Tuning a minibinder against a class II aldolase/adducin family protein

The target, from an Anaerolineales bacterium: MAVMLETYKHLTNSLVNRVNAQRGMNNRLRDAVLPRGVRKSFVQLAKLAAERQLAVGILAEASQRVPGNKFAITAVHTWFANIEETNLAVAALNENWQLTSDQLPAQAEWHRIIYKNTPAKAILLSQPVAGTAVANQPELLNMNVLSAVAGSVGHFASCLAEADQIAQVAAHNQVLLVPNVGLLTWANSLEEAIAFTETVNRMCEIILASTH

The starting binder, 93 residues long: HDDFDLASPAEKRARLRELLRGLRAHERMVDAPFARREREYLRRKRERARRGGDEEEDAEDRRWFEMQRDDAEEEKAEVRGEARQVEELLAAI

Structure prediction before any mutation:
Amino acid sequence: MAVMLETYKHLTNSLVNRVNAQRGMNNRLRDAVLPRGVRKSFVQLAKLAAERQLAVGILAEASQRVPGNKFAITAVHTWFANIEETNLAVAALNENWQLTSDQLPAQAEWHRIIYKNTPAKAILLSQPVAGTAVANQPELLNMNVLSAVAGSVGHFASCLAEADQIAQVAAHNQVLLVPNVGLLTWANSLEEAIAFTETVNRMCEIILASTH
Amino acid sequence: HDDFDLASPAEKRARLRELLRGLRAHERMVDAPFARREREYLRRKRERARRGGDEEEDAEDRRWFEMQRDDAEEEKAEVRGEARQVEELLAAI
């Protein structure tokens, strides 16, 4: 009697959870169903970016390239500290594809441009304090300090917050310091993009401390 | 108050049969889109072959497709296991 009730409740809740998960994915991911491992890793890495104080709040954006000329991207105003798999959306790389969904983040076009102009497999747009501060004060850039780590994180540049400016510099860089926006980083994995972002932000901390 | 414990044997069977139908319907919903995903995968593979092929791109696309297939098979296996538990409960009433 008690075992039967508990089993019935468990199986009922399990079915509801399976149906809700399927419905959530169909609403955002449609034809580009991400594997479970990819979805879980994406969520875990976005939470890590928040824990590392890179992607605090709701203004960060992360994406990963998906087979079929598509990319998976965090939905608009996703709180990375509390992200769930249902916060993932899909967009096309095709220039003819309209960004009419209110689910896509504000800078989704920047992600598309980078994927079209580079072999990158992942992108992070984030607002780490030091890196964002240096981006807003380009006179603080010490190319010798930043150049010392460029071999580890690739090439970097300052860039205006405009799509055509990003398109001009994307093929030659891996990190952009964007005034009034933050750091835009791309790499062969989201983990690597987070690591590059953290490394550049650390160097920006050193710049700020060194310039008193 | 727990409605299942208070239900008659006939009502318990009806609820269990409804749950079983839901589980089997969900199993079909896992299968339904896979034929389309397979056709899209094969289309991408043919398109790459027309461009001269690319072993790394083929391997990556195959790995994603295989992960999606494995996910679908795992979901179905879990649902079938749950359906067997419902059938055991029906047999016990």

The site is largely helical. The target's Met4, Leu5, Tyr8, Leu11 and Leu15 form a mostly hydrophobic strip, Arg18 and Arg36 supply positive charge, and Val33, Leu34, Pro35, Val38, Val66 and Pro67 make another nonpolar patch. The binder approaches with two helices and its terminal loops, and all mutations are in the binder. Every structure and binding effect described here is computed rather than measured.

1. What does D2H/M67Q do to the starting design? Result: The pair is predicted to be strongly deleterious. The binder's Asp2, in the opening loop, rests on the target's Leu5, while Met67, in helix 2, lies against the target's Pro35. Polar glutamine may suit that proline less well, but the variant has no reliable pose to test the idea.

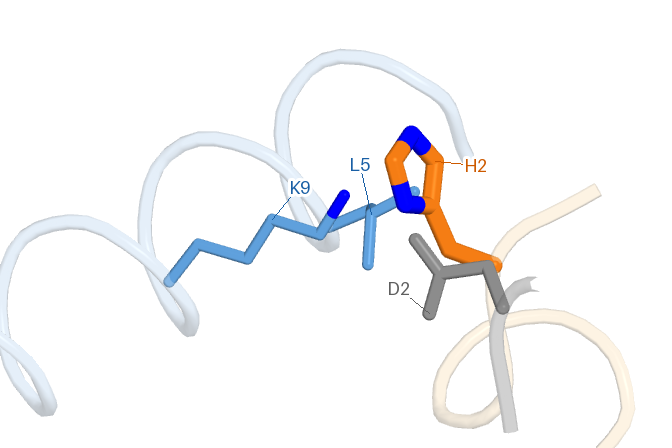
D2H overlaid on the earlier pose near the target's Leu5 and Lys9, with the old side chain gray, the new one orange and target residues blue. Only one of the repeated predictions is pictured each time, with dashes for its possible hydrogen bonds; the description keeps to bonds found in a majority of the models.

2. How does D61I/W64M fare in helix 2? Result: Binding is predicted to weaken sharply. Originally, the binder's Asp61 grazes the target's Pro67, and Trp64 spans the target's Leu34, Pro35, Val38, Val66 and Pro67. Now the binder shifts: both new residues touch the target's Trp97, and contacts with its Asp31 and Val33 vanish. Flexible methionine probably cannot stand in for a broad ring, though the mutations are not tested separately.

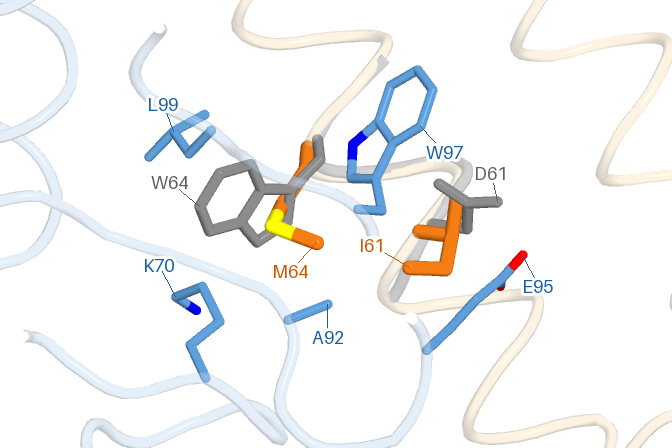
W64M and D61I, superimposed on the new pose, with the target's Lys70, Ala92, Trp97 and Leu99.

3. What about L23Y/H26Q in helix 1? Result: The predicted effect is neutral, so the starting design stays. Like the leucine before it, the binder's Tyr23 touches the target's Leu15, but it also reaches Leu11 and hydrogen bonds to the backbone of both. The binder's Gln26 keeps histidine's contact with the target's Leu15 and trades Arg18 for a hydrogen bond to Gln22. Elsewhere one salt bridge forms and another breaks, so gains and losses may cancel.

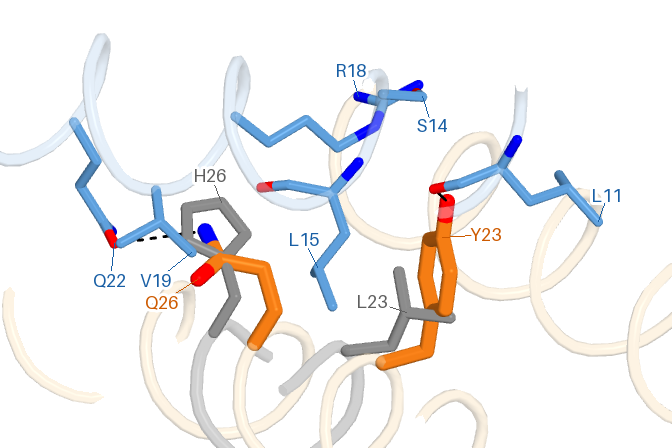
H26Q and L23Y beside the target's Leu11, Leu15, Arg18 and Gln22.

4. What happens with D61A/I93V? Result: A large loss of binding is predicted, and no dependable pose emerges. Both mutations shorten peripheral side chains: the binder's Asp61 just reaches the target's Pro67, and its terminal Ile93 sits on the target's Met4. Such modest contacts do not explain so large an effect.

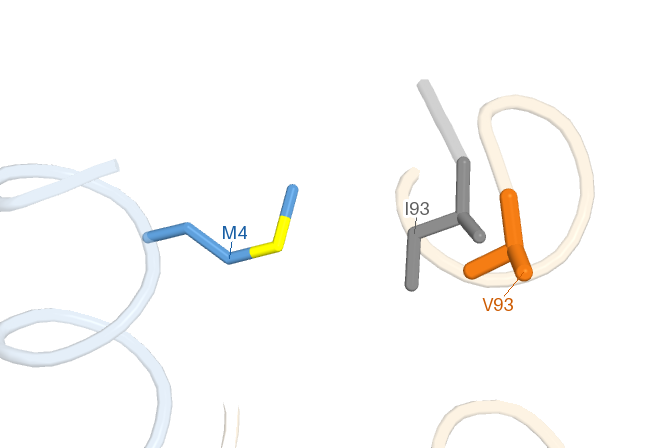
I93V, overlaid on the earlier pose, beside the target's Met4.

5. How does the design respond to F4L/E78P? Result: These mutations are predicted to weaken binding greatly, leaving its placement uncertain. The binder's Phe4 covers the target's Met4, Leu5 and Tyr8, and Glu78 forms salt bridges with the target's Arg18 and Arg36. Leucine offers less surface, while proline removes the charge and tends to disrupt helices. Either could be responsible.

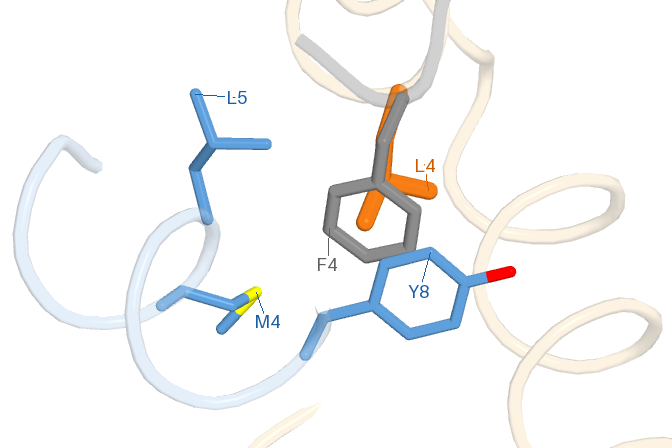
F4L, overlaid on the earlier pose, with the target's Met4, Leu5 and Tyr8.

6. What is the effect of R15L/A92G? Result: It is predicted to be highly deleterious. At binder position 15, in helix 1, leucine lies against the target's Tyr8 just as arginine does. Glycine at 92 gives up a faint contact with the target's Met4, and distant contacts with its Asp31 and Val33 also go. Glycine might loosen the end of helix 2, but the local contacts explain little.

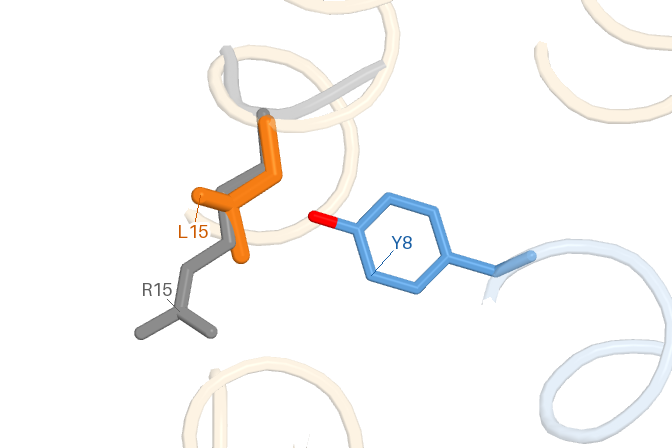
R15L, superimposed on the new pose, next to the target's Tyr8.

7. Where does R37I/E78F lead? Result: Predicted binding is far weaker, with no trustworthy pose. In the starting design, the binder's Arg37, in helix 1, leans on the target's Val33. Position 78 again loses the acid that pairs with the target's Arg18 and Arg36. Both trials removing Glu78 fare badly, suggesting that its charge matters, although each includes another mutation.

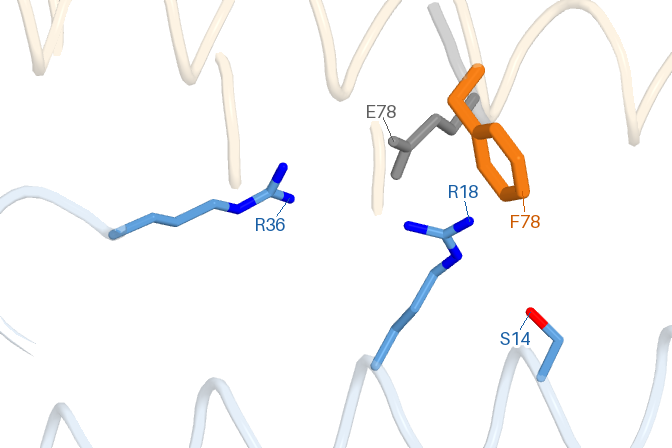
E78F, overlaid on the earlier pose, with the target's Ser14, Arg18 and Arg36.

8. What does L23Y/P33F do? Result: This pair is predicted to strengthen binding and becomes the best design so far. The binder's Tyr23 again extends leucine's reach from the target's Leu15 to Leu11, hydrogen bonding to the latter's backbone. The binder's Pro33 makes no lasting contact, whereas Phe33 settles against the target's Gln22, Met25, Asn26 and Val33. Added surface and removal of a proline from helix 1 could both help, though neither mutation is tested alone. Glu78 loses its bridge to the target's Arg36, so that particular pairing seems dispensable.

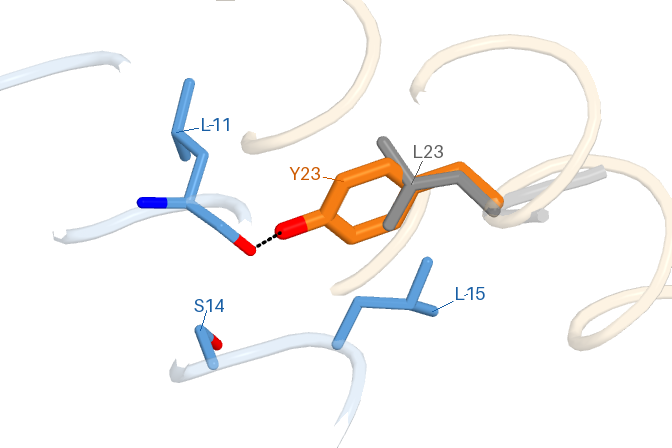
L23Y with the target's Leu11, Ser14 and Leu15.

9. With Tyr23 and Phe33 in place, how does R36A/M67E fare? Result: The combination is predicted to be severely deleterious. The binder's Arg36, in helix 1, forms a salt bridge with the target's Asp31; alanine cannot, and ends up on the target's Leu99 as the pose moves. Glu67 abandons methionine's contact with the target's Pro35, and the binder's Trp64 comes off Leu34 and Pro35. A charge is plausibly unwelcome beside this nonpolar patch, but the lost bridge may contribute too.

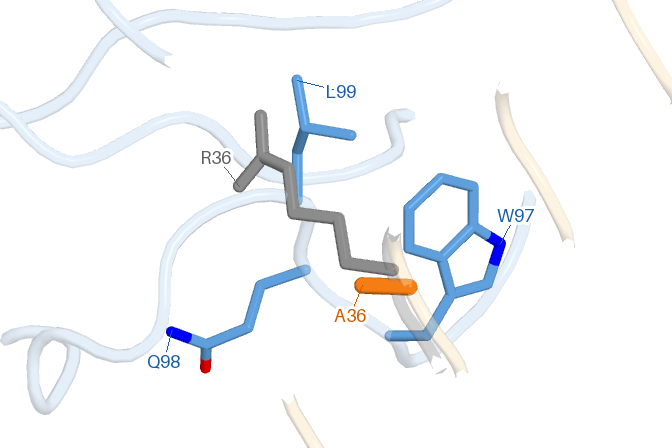
R36A, superimposed on the new pose, near the target's Trp97, Gln98 and Leu99.

10. What follows from D61N/E75K? Result: Predicted binding falls steeply. The binder's Glu75, in helix 2, bridges the target's Arg18 and Arg36. Lysine hydrogen bonds to the target's Gln22 and still touches Arg36, but forfeits both bridges and brings positive charge near Arg39. Repulsion is a likely factor, although the binder's Asn61 also lacks aspartate's contact with the target's Pro67.

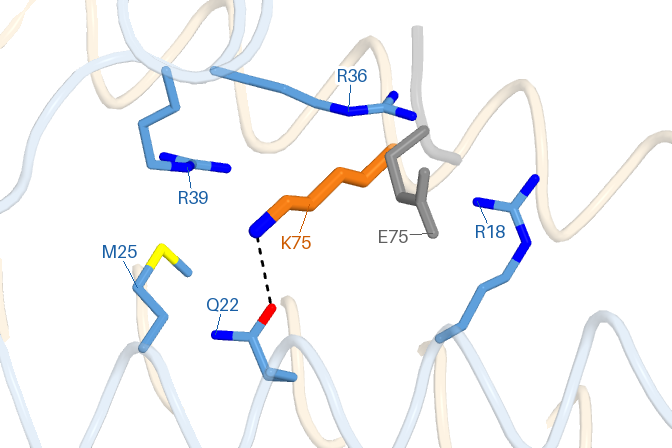
E75K among the target's Arg18, Gln22, Arg36 and Arg39.

11. How does F33Y/M67F compare with the best design so far? Result: It is predicted to weaken binding. The binder's Tyr33 retains the target's Met25 and Asn26 but loses phenylalanine's contacts with Gln22 and Val33. The binder's Phe67 keeps methionine's contact with the target's Pro35 and adds Val38. The hydroxyl may unseat the ring at 33, or the bulkier residue at 67 may fit awkwardly.

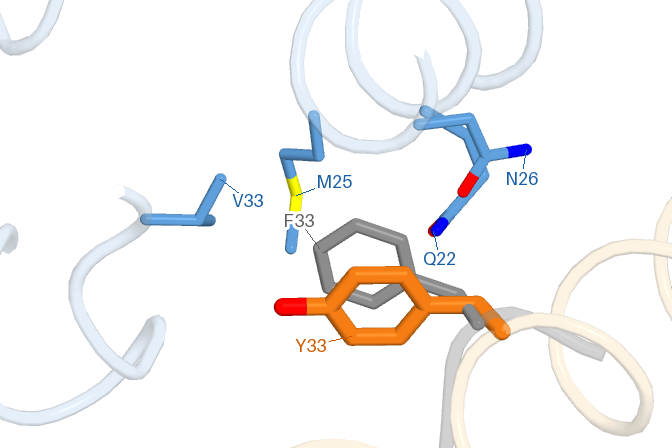
F33Y with the target's Gln22, Met25, Asn26 and Val33.

12. What comes of R37I/Q68F? Result: The pair is predicted to be beneficial and is carried forward. Beforehand, the binder's Arg37 touches the target's Val33 and hydrogen bonds to the backbone of Arg30; isoleucine merely brushes Leu29. In helix 2, the binder's Gln68 hydrogen bonds to the target's Val33 backbone, whereas Phe68 lies across Val33, Leu34 and Pro35. Covering this hydrophobic loop may outweigh the lost hydrogen bonds, though the gain belongs to the pair. Ile37's presence here also points toward E78F as the trouble in trial 7.

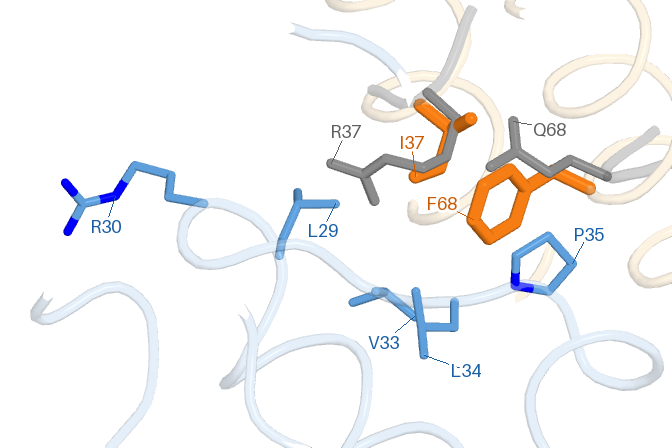
Q68F and R37I with the target's Leu29, Arg30, Val33, Leu34 and Pro35.

13. On this updated design, what does E55P/W64Y do? Result: Binding is predicted to become much weaker. Binder position 55 has no stable target contact before or after, though proline could distort helix 2. The binder adopts another pose, with Tyr64 on the target's Met4, Leu5 and Tyr8, away from tryptophan's patch around Pro35. A smaller, more polar ring may not hold it there.

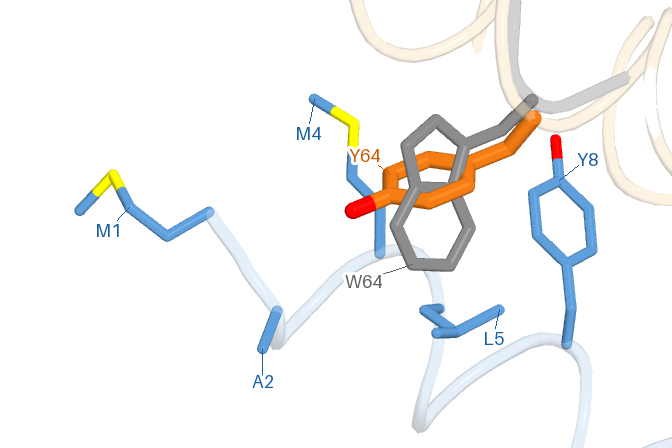
W64Y, superimposed on the new pose, near the target's Met4, Leu5 and Tyr8.

14. How about R44E/E60L? Result: The predicted effect is deleterious. In helix 1, the binder's Arg44 skims the target's Gly68, a contact glutamate loses. In helix 2, Glu60 lightly touches the target's Pro67 and Lys121, while leucine rests on Pro67 alone. The binder's Glu40 also moves near the target's Asp31, so less favorable electrostatics may offset the improved packing.

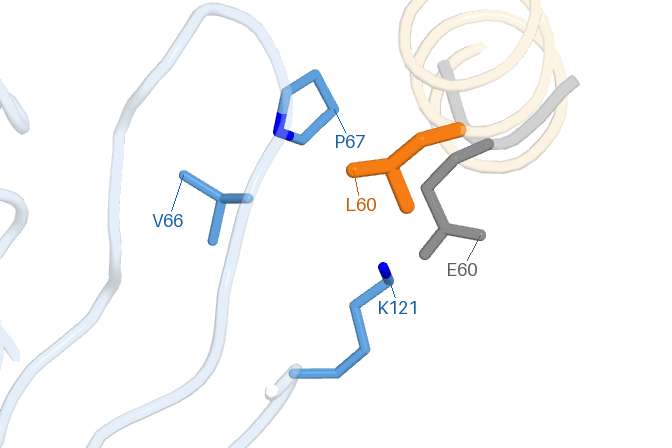
E60L beside the target's Val66, Pro67 and Lys121.

15. What does D31S/W64Y bring? Result: This variant is predicted to weaken binding drastically. Binder position 31, in helix 1, has no lasting target contact as aspartate or serine. Tyr64 again leaves tryptophan's patch, meeting the target's Met4 and Leu5 in a different pose. Seeing this with two unrelated partner mutations implicates W64Y.

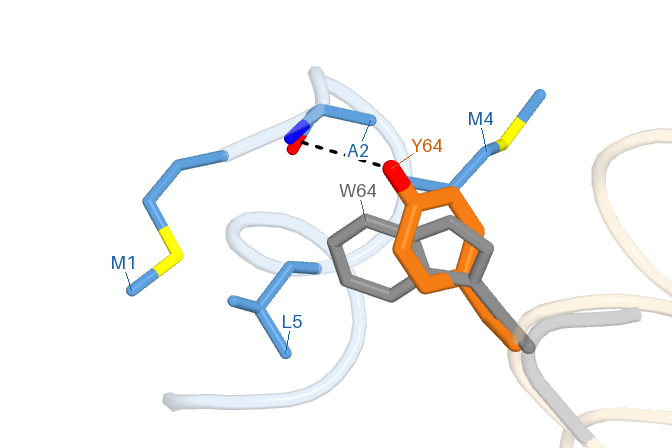
W64Y, superimposed on the new pose, with the target's Met1, Ala2, Met4 and Leu5.

The best design overall comes from trial 12 and carries L23Y/P33F/R37I/Q68F. It is predicted to bind more strongly than the start, with a confidently modelled interface.

Its sequence: HDDFDLASPAEKRARLRELLRGYRAHERMVDAFFARIEREYLRRKRERARRGGDEEEDAEDRRWFEMFRDDAEEEKAEVRGEARQVEELLAAI

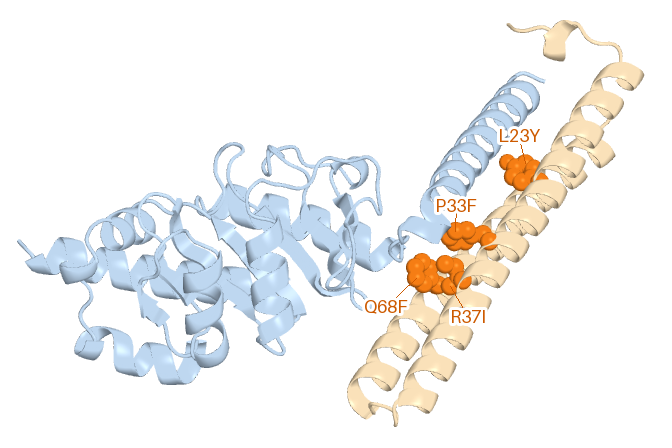
The final complex, with the target pale blue, the binder pale orange and side chains that differ from the start as orange spheres.

What does this target want? The predictions favor broad hydrophobic coverage around its Val33, Leu34 and Pro35, supplied by the binder's Trp64, Met67 and Phe68, with Phe33 reaching toward the target's Met25. Along the target's hydrophobic strip, they favor rings at binder positions 4 and 23, supported by aliphatic side chains at 19, 89 and 93. Facing the target's Arg18 and Arg36, they favor acids: the binder's Glu74, Glu75, Glu78 and Glu82.

The predictions argue against shrinking Trp64, making position 67 polar, removing or reversing the charges at 75 and 78, and putting proline in helix 2. Since every trial changes two residues, these preferences remain inferences.